The target is an isopentenyldiphosphate isomerase from Actinomycetes: MGELVERVDEQDHVVAVVDRGEAIRERWMHRVATIVCRDGDGRILVHRRPDDVSRFPGQFNWMLGGAVDVGESYEEAAVRELAEELGVHADPRFVLKFLCDGVISPYWLGLHEVVITVPVQPDPKEVAWFDWLTEPELEEIVRRSEFVPDAREAFDRYRALGAPSHPFG

The starting binder is an antibody Fv: VH: EVQLVESGAEVKKPGSSVKVSCKASGGSFSRYAISWVRQAPGQGLEWMGRIGAALDLARYAQKFQGRVTITADESTSTAYMELSSLRSEDTAVYYCARNVPEYHGIALDYWGQGTTVTVSS VL: QSALTQPASVSGSLGQSVTISCTGTSSYNVDDYPISWYQQHPGKAPNLMIYDSTRLSGVSNRFSGSKSGNTASLTISGLQAEDEADYYCSSVTLSNRIVFGGGTKLTVL

Co-folded model of the target and the binder:
Amino acid sequence: MGELVERVDEQDHVVAVVDRGEAIRERWMHRVATIVCRDGDGRILVHRRPDDVSRFPGQFNWMLGGAVDVGESYEEAAVRELAEELGVHADPRFVLKFLCDGVISPYWLGLHEVVITVPVQPDPKEVAWFDWLTEPELEEIVRRSEFVPDAREAFDRYRALGAPSHPFG
Amino acid sequence: EVQLVESGAEVKKPGSSVKVSCKASGGSFSRYAISWVRQAPGQGLEWMGRIGAALDLARYAQKFQGRVTITADESTSTAYMELSSLRSEDTAVYYCARNVPEYHGIALDYWGQGTTVTVSS
Amino acid sequence: QSALTQPASVSGSLGQSVTISCTGTSSYNVDDYPISWYQQHPGKAPNLMIYDSTRLSGVSNRFSGSKSGNTASLTISGLQAEDEADYYCSSVTLSNRIVFGGGTKLTVL
Repeated sequence: MGELVERVDEQDHVVAVVDRGEAIRERWMHRVATIVCRDGDGRILVHRRPDDVSRFPGQFNWMLGGAVDVGESYEEAAVRELAEELGVHADPRFVLKFLCDGVISPYWLGLHEVVITVPVQPDPKEVAWFDWLTEPELEEIVRRSEFVPDAREAFDRYRALGAPSHPFG
Repeated sequence: EVQLVESGAEVKKPGSSVKVSCKASGGSFSRYAISWVRQAPGQGLEWMGRIGAALDLARYAQKFQGRVTITADESTSTAYMELSSLRSEDTAVYYCARNVPEYHGIALDYWGQGTTVTVSS
Repeated sequence: QSALTQPASVSGSLGQSVTISCTGTSSYNVDDYPISWYQQHPGKAPNLMIYDSTRLSGVSNRFSGSKSGNTASLTISGLQAEDEADYYCSSVTLSNRIVFGGGTKLTVL
């Protein structure tokens, strides 16, 4: 039995606990929590995925995150993923949620954000490279083929909330 | 297996510019960044900046901001560092070095042989 | 001035141990940052020895790194003549820029 996830409906209600591989093959909706990590100057952490991962190898993303575990809220998953991927212990704040028509399968994406004021310690199994980009720098590159395609939709929705609501330093 | 080979020594006059090249071989150039580090005679190591080839994003140490330009050409696996408005205190050995993905770009595991740049009137 | 301070020189006799320190500032605590160590022989490029207390492949186990409080340490045991070199610690800023300590010349007596 592989990793288990909660299958959800189009209103993000949990309808079953299923195998993640099966959910992907059947294109059942599940939940993903993401985190936009900012520094004290409002720059955003952009990372590259390792070359040896099964999904989007070597591609860039402006968000960290992963699947929400069985019995876990989006916020709890964001806290866990932040600790696992960057070694940072903090409480990311919910920003928005939407149904993402992902390249591999559809999923509900819960986007959170956090300001990081300590050095990050990325897990090399999850993060192969990172840097802190300004929003203008990110805007210029987020649509390039080197970026995970789902990142574009999330970025557009994030920007639609209005730039002045986010700190820039 | 990764090798970084720098261009040859240069003698320059104050006020001019120098451009040093760094050709990489033995690895995927697009997977890592190249840093530039200099060392004046009898002095310590000084990080100048880096470039990540895949995103063409350069970062500079504050001391060199405005005088240094770091670029990369993925098709030739070559990074370049250009330092302008040269002064006698810019006389140094200039190294290129790889920022490795396994260390999240904060360690420099392979170094070029160094390029001596002499600035004299 | 670097955020990392090293002694200008240290010395030790063949077969002995020496420790090279790398100390942060009141606003840069080395315990919060990964610390790397480089060895540089005269006329040669630096050579990465240790990343965040992990010795790189091919580096003698006579070299070890540790951190305690606001000080990182490189310890070299069983000193040999070829250990005579300059040693640099390095780390990063919060904005992911590399900083080097001032360097320590090791003399083997």

The site consists mainly of strands, including the stretch from A128 to L133, with neighbouring loops and the helical residues E137 and I141. Binder residues carry the prefix HC (heavy chain) or LC (light chain) and are numbered sequentially along each chain, while unprefixed residues belong to the target.

All structures, and all verdicts on whether an edit helps binding, are computed rather than measured. Each mutant is built on and compared with the best design so far, called the reference. The first reference is the starting binder, which cannot be placed reliably on the target.

## Mutant 1: LC L94->F

In the LC L94->F mutant, the binder's predicted hold on the target is stronger. The complex now has a defined arrangement, with this CDR-L3 phenylalanine against D39, T117, V118, P119 and W132. A broad aromatic ring probably covers this patch better than leucine can. The mutant becomes the reference.

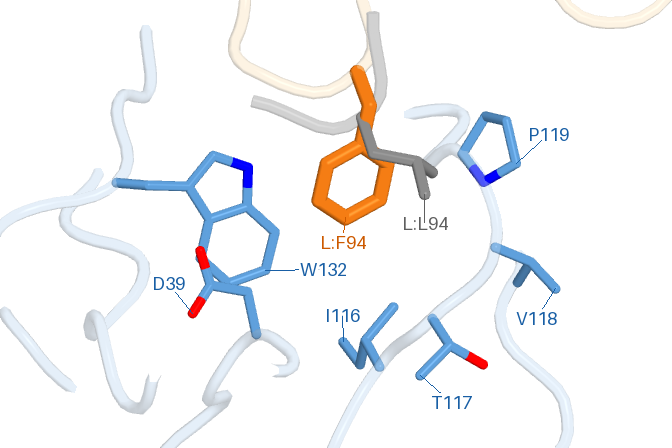
LC L94->F, with the old side chain in gray, the new one in orange, and target residues including D39, P119 and W132 in blue. Dashes in these pictures mark polar contacts in a single prediction; the text follows the consensus of the predictions, so the two can differ.

## Mutant 2: HC R59->N

With HC R59->N, the binder is expected to bind far less tightly. In the reference, this CDR-H2 arginine forms salt bridges with D131 and E137 and a hydrogen bond to the W132 backbone. The mutant has no dependable pose, plausibly because a short, neutral amide cannot bridge the two carboxylates. Arginine stays.

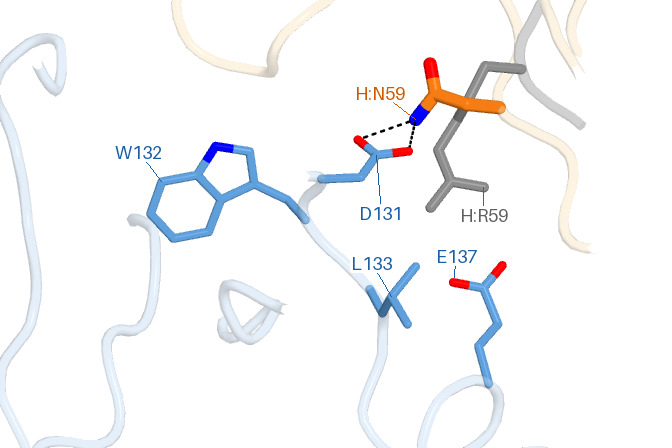
HC R59->N beside D131, W132, L133 and E137.

## Mutant 3: HC I106->F and LC S95->G

With HC I106->F and LC S95->G applied, binding is predicted to be greatly reduced. HC I106 in CDR-H3 has no persistent target contact, and LC S95 only grazes D131 and W132, yet the mutant's position becomes uncertain. These contacts do not explain the loss, and neither edit is kept.

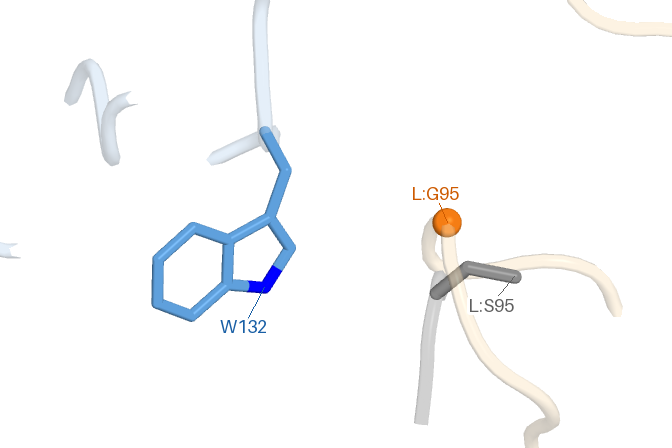
LC S95->G beside W132.

## Mutant 4: HC L57->G

The HC L57->G mutant has a much weaker modelled hold on the target. The CDR-H2 leucine rests against L133, and without it no clear binding mode emerges. Glycine removes a hydrophobic contact and may also loosen the loop. The reference is unchanged.

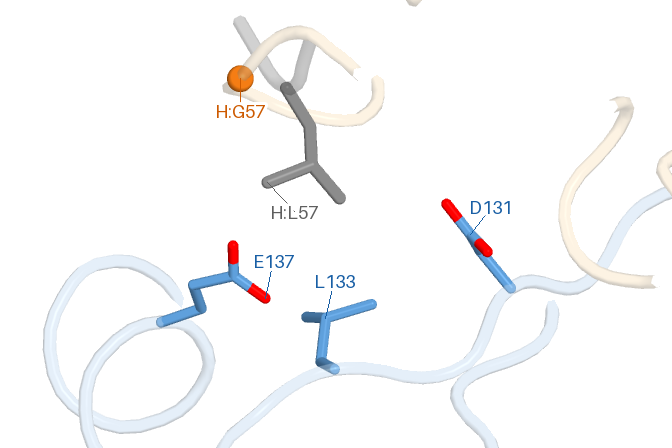
HC L57->G overlaid on the reference pose, near D131, L133 and E137.

## Mutant 5: HC R31->N

With HC R31->N, the binder is expected to bind less tightly. This CDR-H1 arginine pairs with D51, hydrogen-bonds to the G58 backbone and lies against R48 despite their like charges. The asparagine mutant cannot be positioned with confidence, which suggests that these contacts outweigh any repulsion. The edit is dropped.

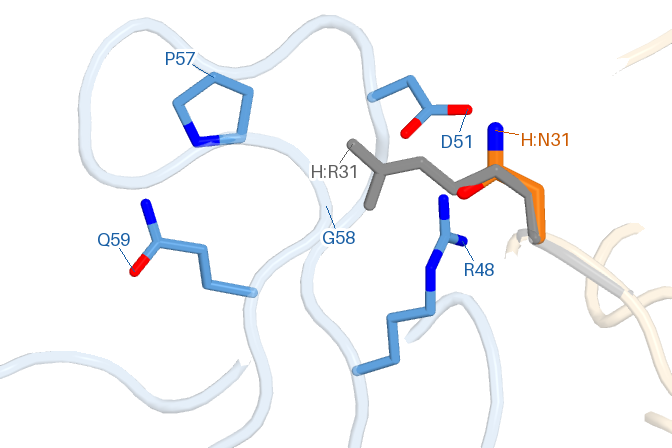
HC R31->N overlaid on the reference pose, near R48, D51 and G58.

## Mutant 6: HC H104->A and LC D32->L

With HC H104->A and LC D32->L applied, predicted binding is enhanced. The CDR-H3 histidine contacts P122, V127 and F130 and hydrogen-bonds to the V127 backbone, whereas alanine keeps the F130 contact and makes a main-chain hydrogen bond with A128. In CDR-L1, leucine settles against P119, where aspartate only brushes P119 and Q121. Elsewhere, HC R31 loses its bond to G58.

A smaller side chain may help CDR-H3 approach the strand, and leucine may suit the proline ring, but the two effects are not separated. Both edits enter the reference.

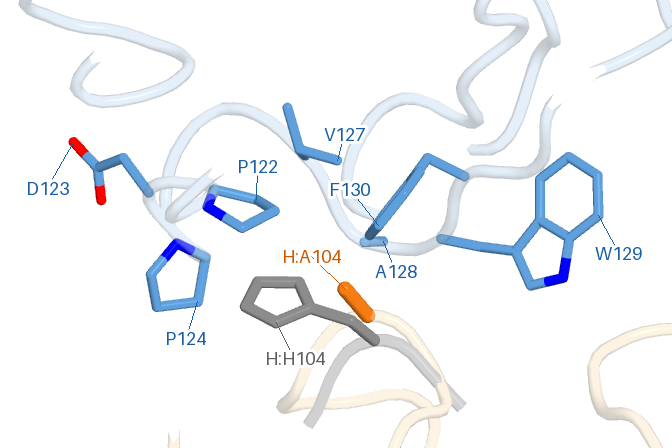
HC H104->A among P122, V127, A128 and F130.

## Mutant 7: HC I106->V

In the HC I106->V mutant, the computed hold is essentially unchanged. Neither side chain engages the target consistently, so the missing carbon appears to cost little. HC R31 regains its bond to G58 without evident benefit. The reference keeps isoleucine.

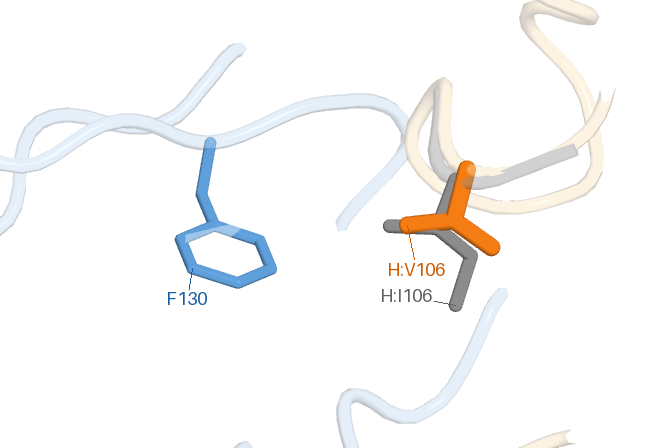
HC I106->V near F130.

## Mutant 8: HC R59->P

With HC R59->P, the binder is expected to bind much less tightly. Proline offers neither the charge for D131 and E137 nor a hydrogen-bond donor for W132, and no reliable complex results. It may also distort the backbone, but the similar result with asparagine points to the missing arginine contacts. The edit is rejected.

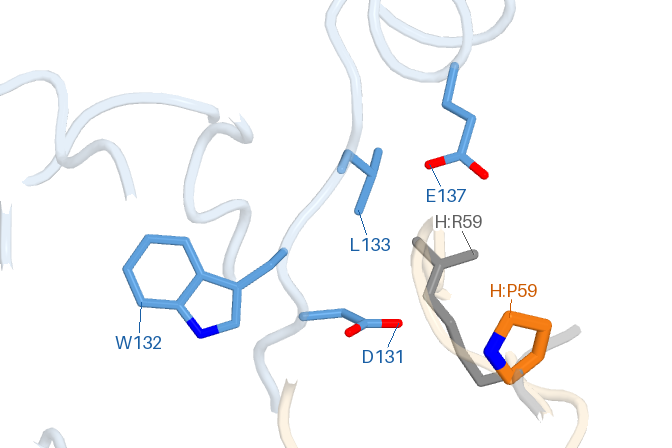
HC R59->P overlaid on the reference pose, near D131, W132 and E137.

## Mutant 9: HC G52->M

With HC G52->M applied, modelled binding is greatly enhanced. Glycine makes no lasting contact here, while methionine reaches F60 and W129. Its CDR-H2 neighbours also gain contacts, HC L55 with F147 and HC L57 with W129. The flexible nonpolar side chain seems to complete a hydrophobic cluster, outweighing a new approach between the negative charges of HC E74 and the target's E146. This mutant becomes the reference.

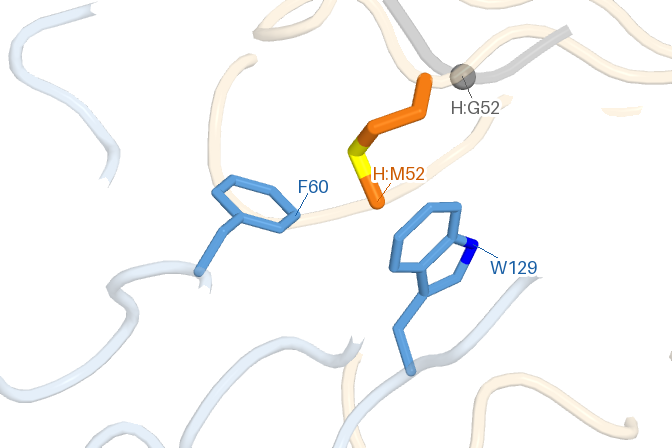
HC G52->M beside F60 and W129.

## Mutant 10: HC A33->M and HC R50->M

In the mutant carrying HC A33->M and HC R50->M, the predicted hold is weaker. HC M33 lies against W129, which alanine scarcely reaches, but HC M50 gives up a salt bridge to D131 and finds no steady partner. HC R31 and HC A54 lose backbone hydrogen bonds to R48 and R144 respectively, while HC L55 gains one to R144 and leaves F147. The lost salt bridge is a plausible cause, although crowding by HC M33 cannot be excluded. Neither edit is kept.

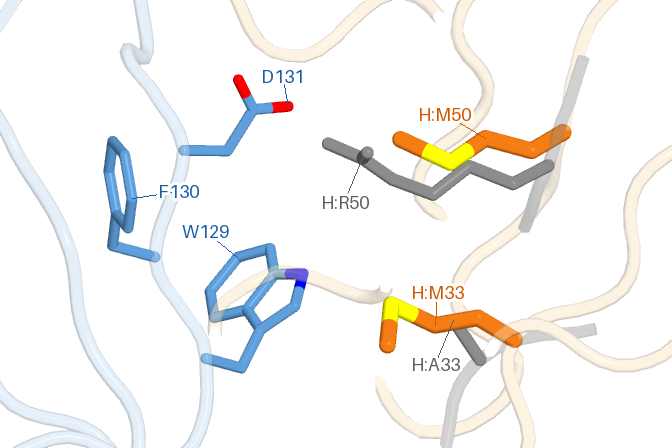
HC R50->M and HC A33->M beside W129, F130 and D131.

## Mutant 11: LC Y33->R and LC S95->R

With LC Y33->R and LC S95->R, looser binding is expected. Unlike the marginally engaged serine, LC R95 forms salt bridges with D39 and D41 and lies against W132 and the like-charged R43. However, LC R33 retains little of the tyrosine's contact with P119, and LC L32 also loses that proline. Poorer packing, repulsion or both may outweigh the new salt bridges. The reference stands.

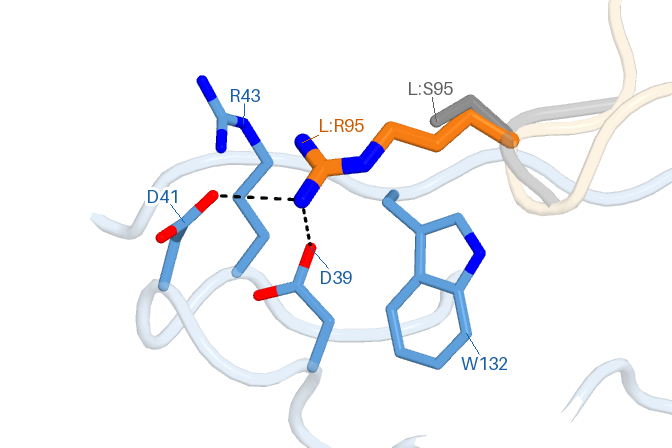
LC S95->R among D39, D41, R43 and W132.

## Mutant 12: HC L55->D

With HC L55->D applied, computed binding is sharply reduced. Leucine sits among F60, W129, I141 and F147, whereas the aspartate mutant has no well-defined placement. Stripping water from a carboxylate in such nonpolar surroundings is probably too costly. Leucine is retained.

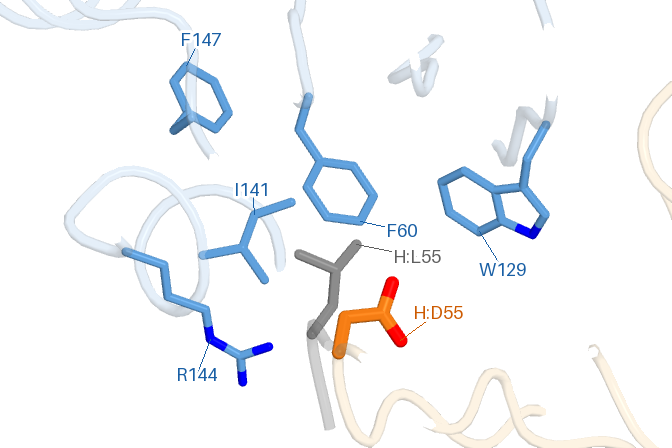
HC L55->D among F60, W129, I141, R144 and F147.

## Mutant 13: HC V100->S and LC L32->D

In the mutant combining HC V100->S and LC L32->D, the predicted hold is stronger. Before and after, HC residue 100 only skims A128 and LC residue 32 rests on P119. Elsewhere, HC I106 gains contact with F130, HC L55 leaves F147, HC Y103 leaves P124, and HC A104 loses a main-chain hydrogen bond with V127. CDR-H3 may be settling differently, but the contacts give no clear explanation. Both edits pass into the reference.

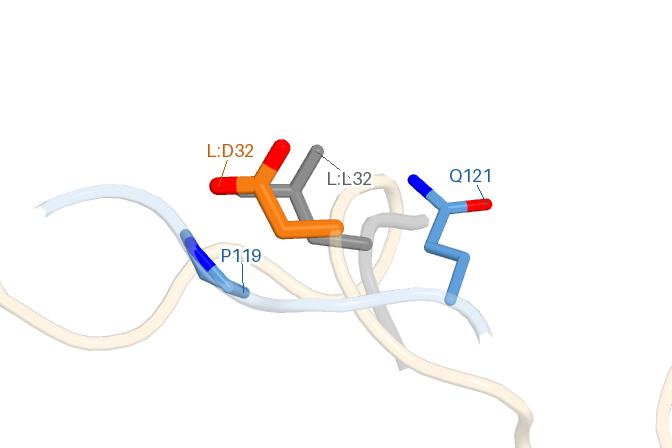
LC L32->D beside P119 and Q121.

## Mutant 14: HC R31->K and HC A104->V

With HC R31->K and HC A104->V, the binder is expected to bind about as tightly. Lysine reproduces the arginine's contacts with R48 and D51, including the salt bridge. Valine adds P124, V127 and F130 to the alanine's contact with P122, but HC I106 loses F130, so the packing changes may cancel. The reference is retained.

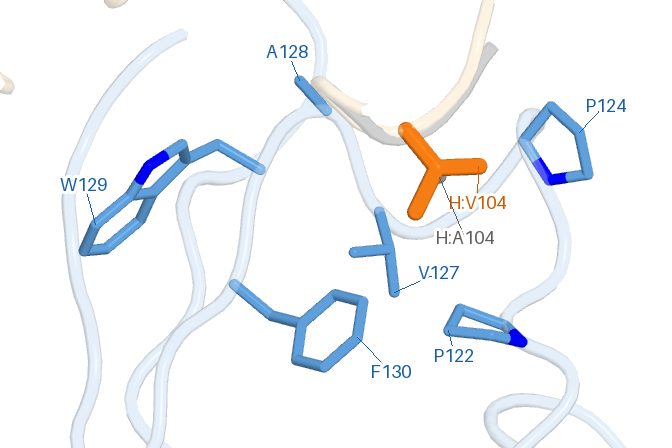
HC A104->V among P122, P124, V127 and F130.

## Mutant 15: HC R31->K and LC D32->L

With HC R31->K and LC D32->L applied, predicted binding is roughly maintained. Lysine again preserves the contacts with R48 and D51, and leucine meets P119 as aspartate does. Both positions appear to tolerate these exchanges, and neither edit is adopted.

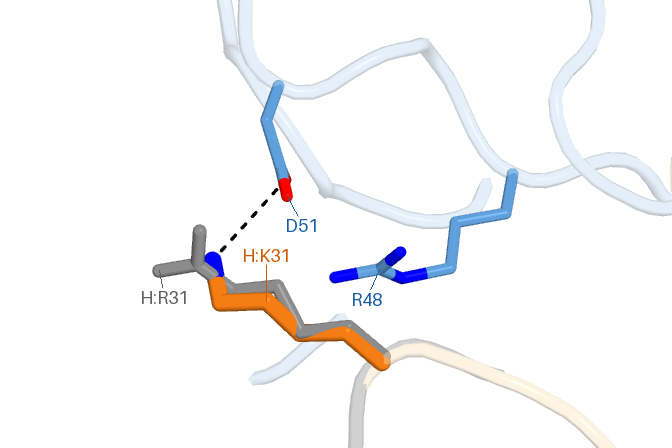
HC R31->K beside R48 and D51.

## The resulting interface

The best design overall is mutant 13, which is predicted to bind far better than the start. It carries HC G52->M, HC V100->S, HC H104->A and LC L94->F, with LC residue 32 back at its starting aspartate.

Its sequence is: VH: EVQLVESGAEVKKPGSSVKVSCKASGGSFSRYAISWVRQAPGQGLEWMGRIMAALDLARYAQKFQGRVTITADESTSTAYMELSSLRSEDTAVYYCARNSPEYAGIALDYWGQGTTVTVSS VL: QSALTQPASVSGSLGQSVTISCTGTSSYNVDDYPISWYQQHPGKAPNLMIYDSTRLSGVSNRFSGSKSGNTASLTISGLQAEDEADYYCSSVTFSNRIVFGGGTKLTVL

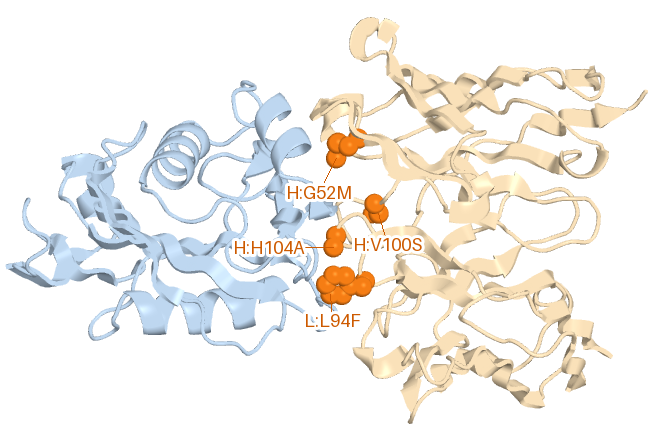
The whole final complex, with the target in pale blue, the binder in pale orange, and side chains that differ from the start as orange spheres.

The predictions favor nonpolar side chains on two patches of this target. In CDR-H2, HC M52, HC L55 and HC L57 together cover F60, W129, L133 and I141. On the light chain, aromatic LC F94 spans the surface from P119 to W132, with LC Y33 also against P119. Positive charges complement the acidic residues: HC R59 meets D131 and E137, HC R50 meets D131, and arginine or lysine at HC position 31 meets D51.

CDR-H3 contributes a main-chain hydrogen bond from HC G105 to A128 and packing from HC I106 to F130. Small residues at HC positions 100 and 104 are compatible with this arrangement, although neither edit is tested alone.

The predictions most clearly disfavor replacing HC R59, putting a negative charge at HC position 55 and removing the side chain of HC L57, with a smaller penalty for asparagine at HC position 31. The paired edits also argue against trading established contacts for new ones, and against assuming that residues with little target contact can be changed freely.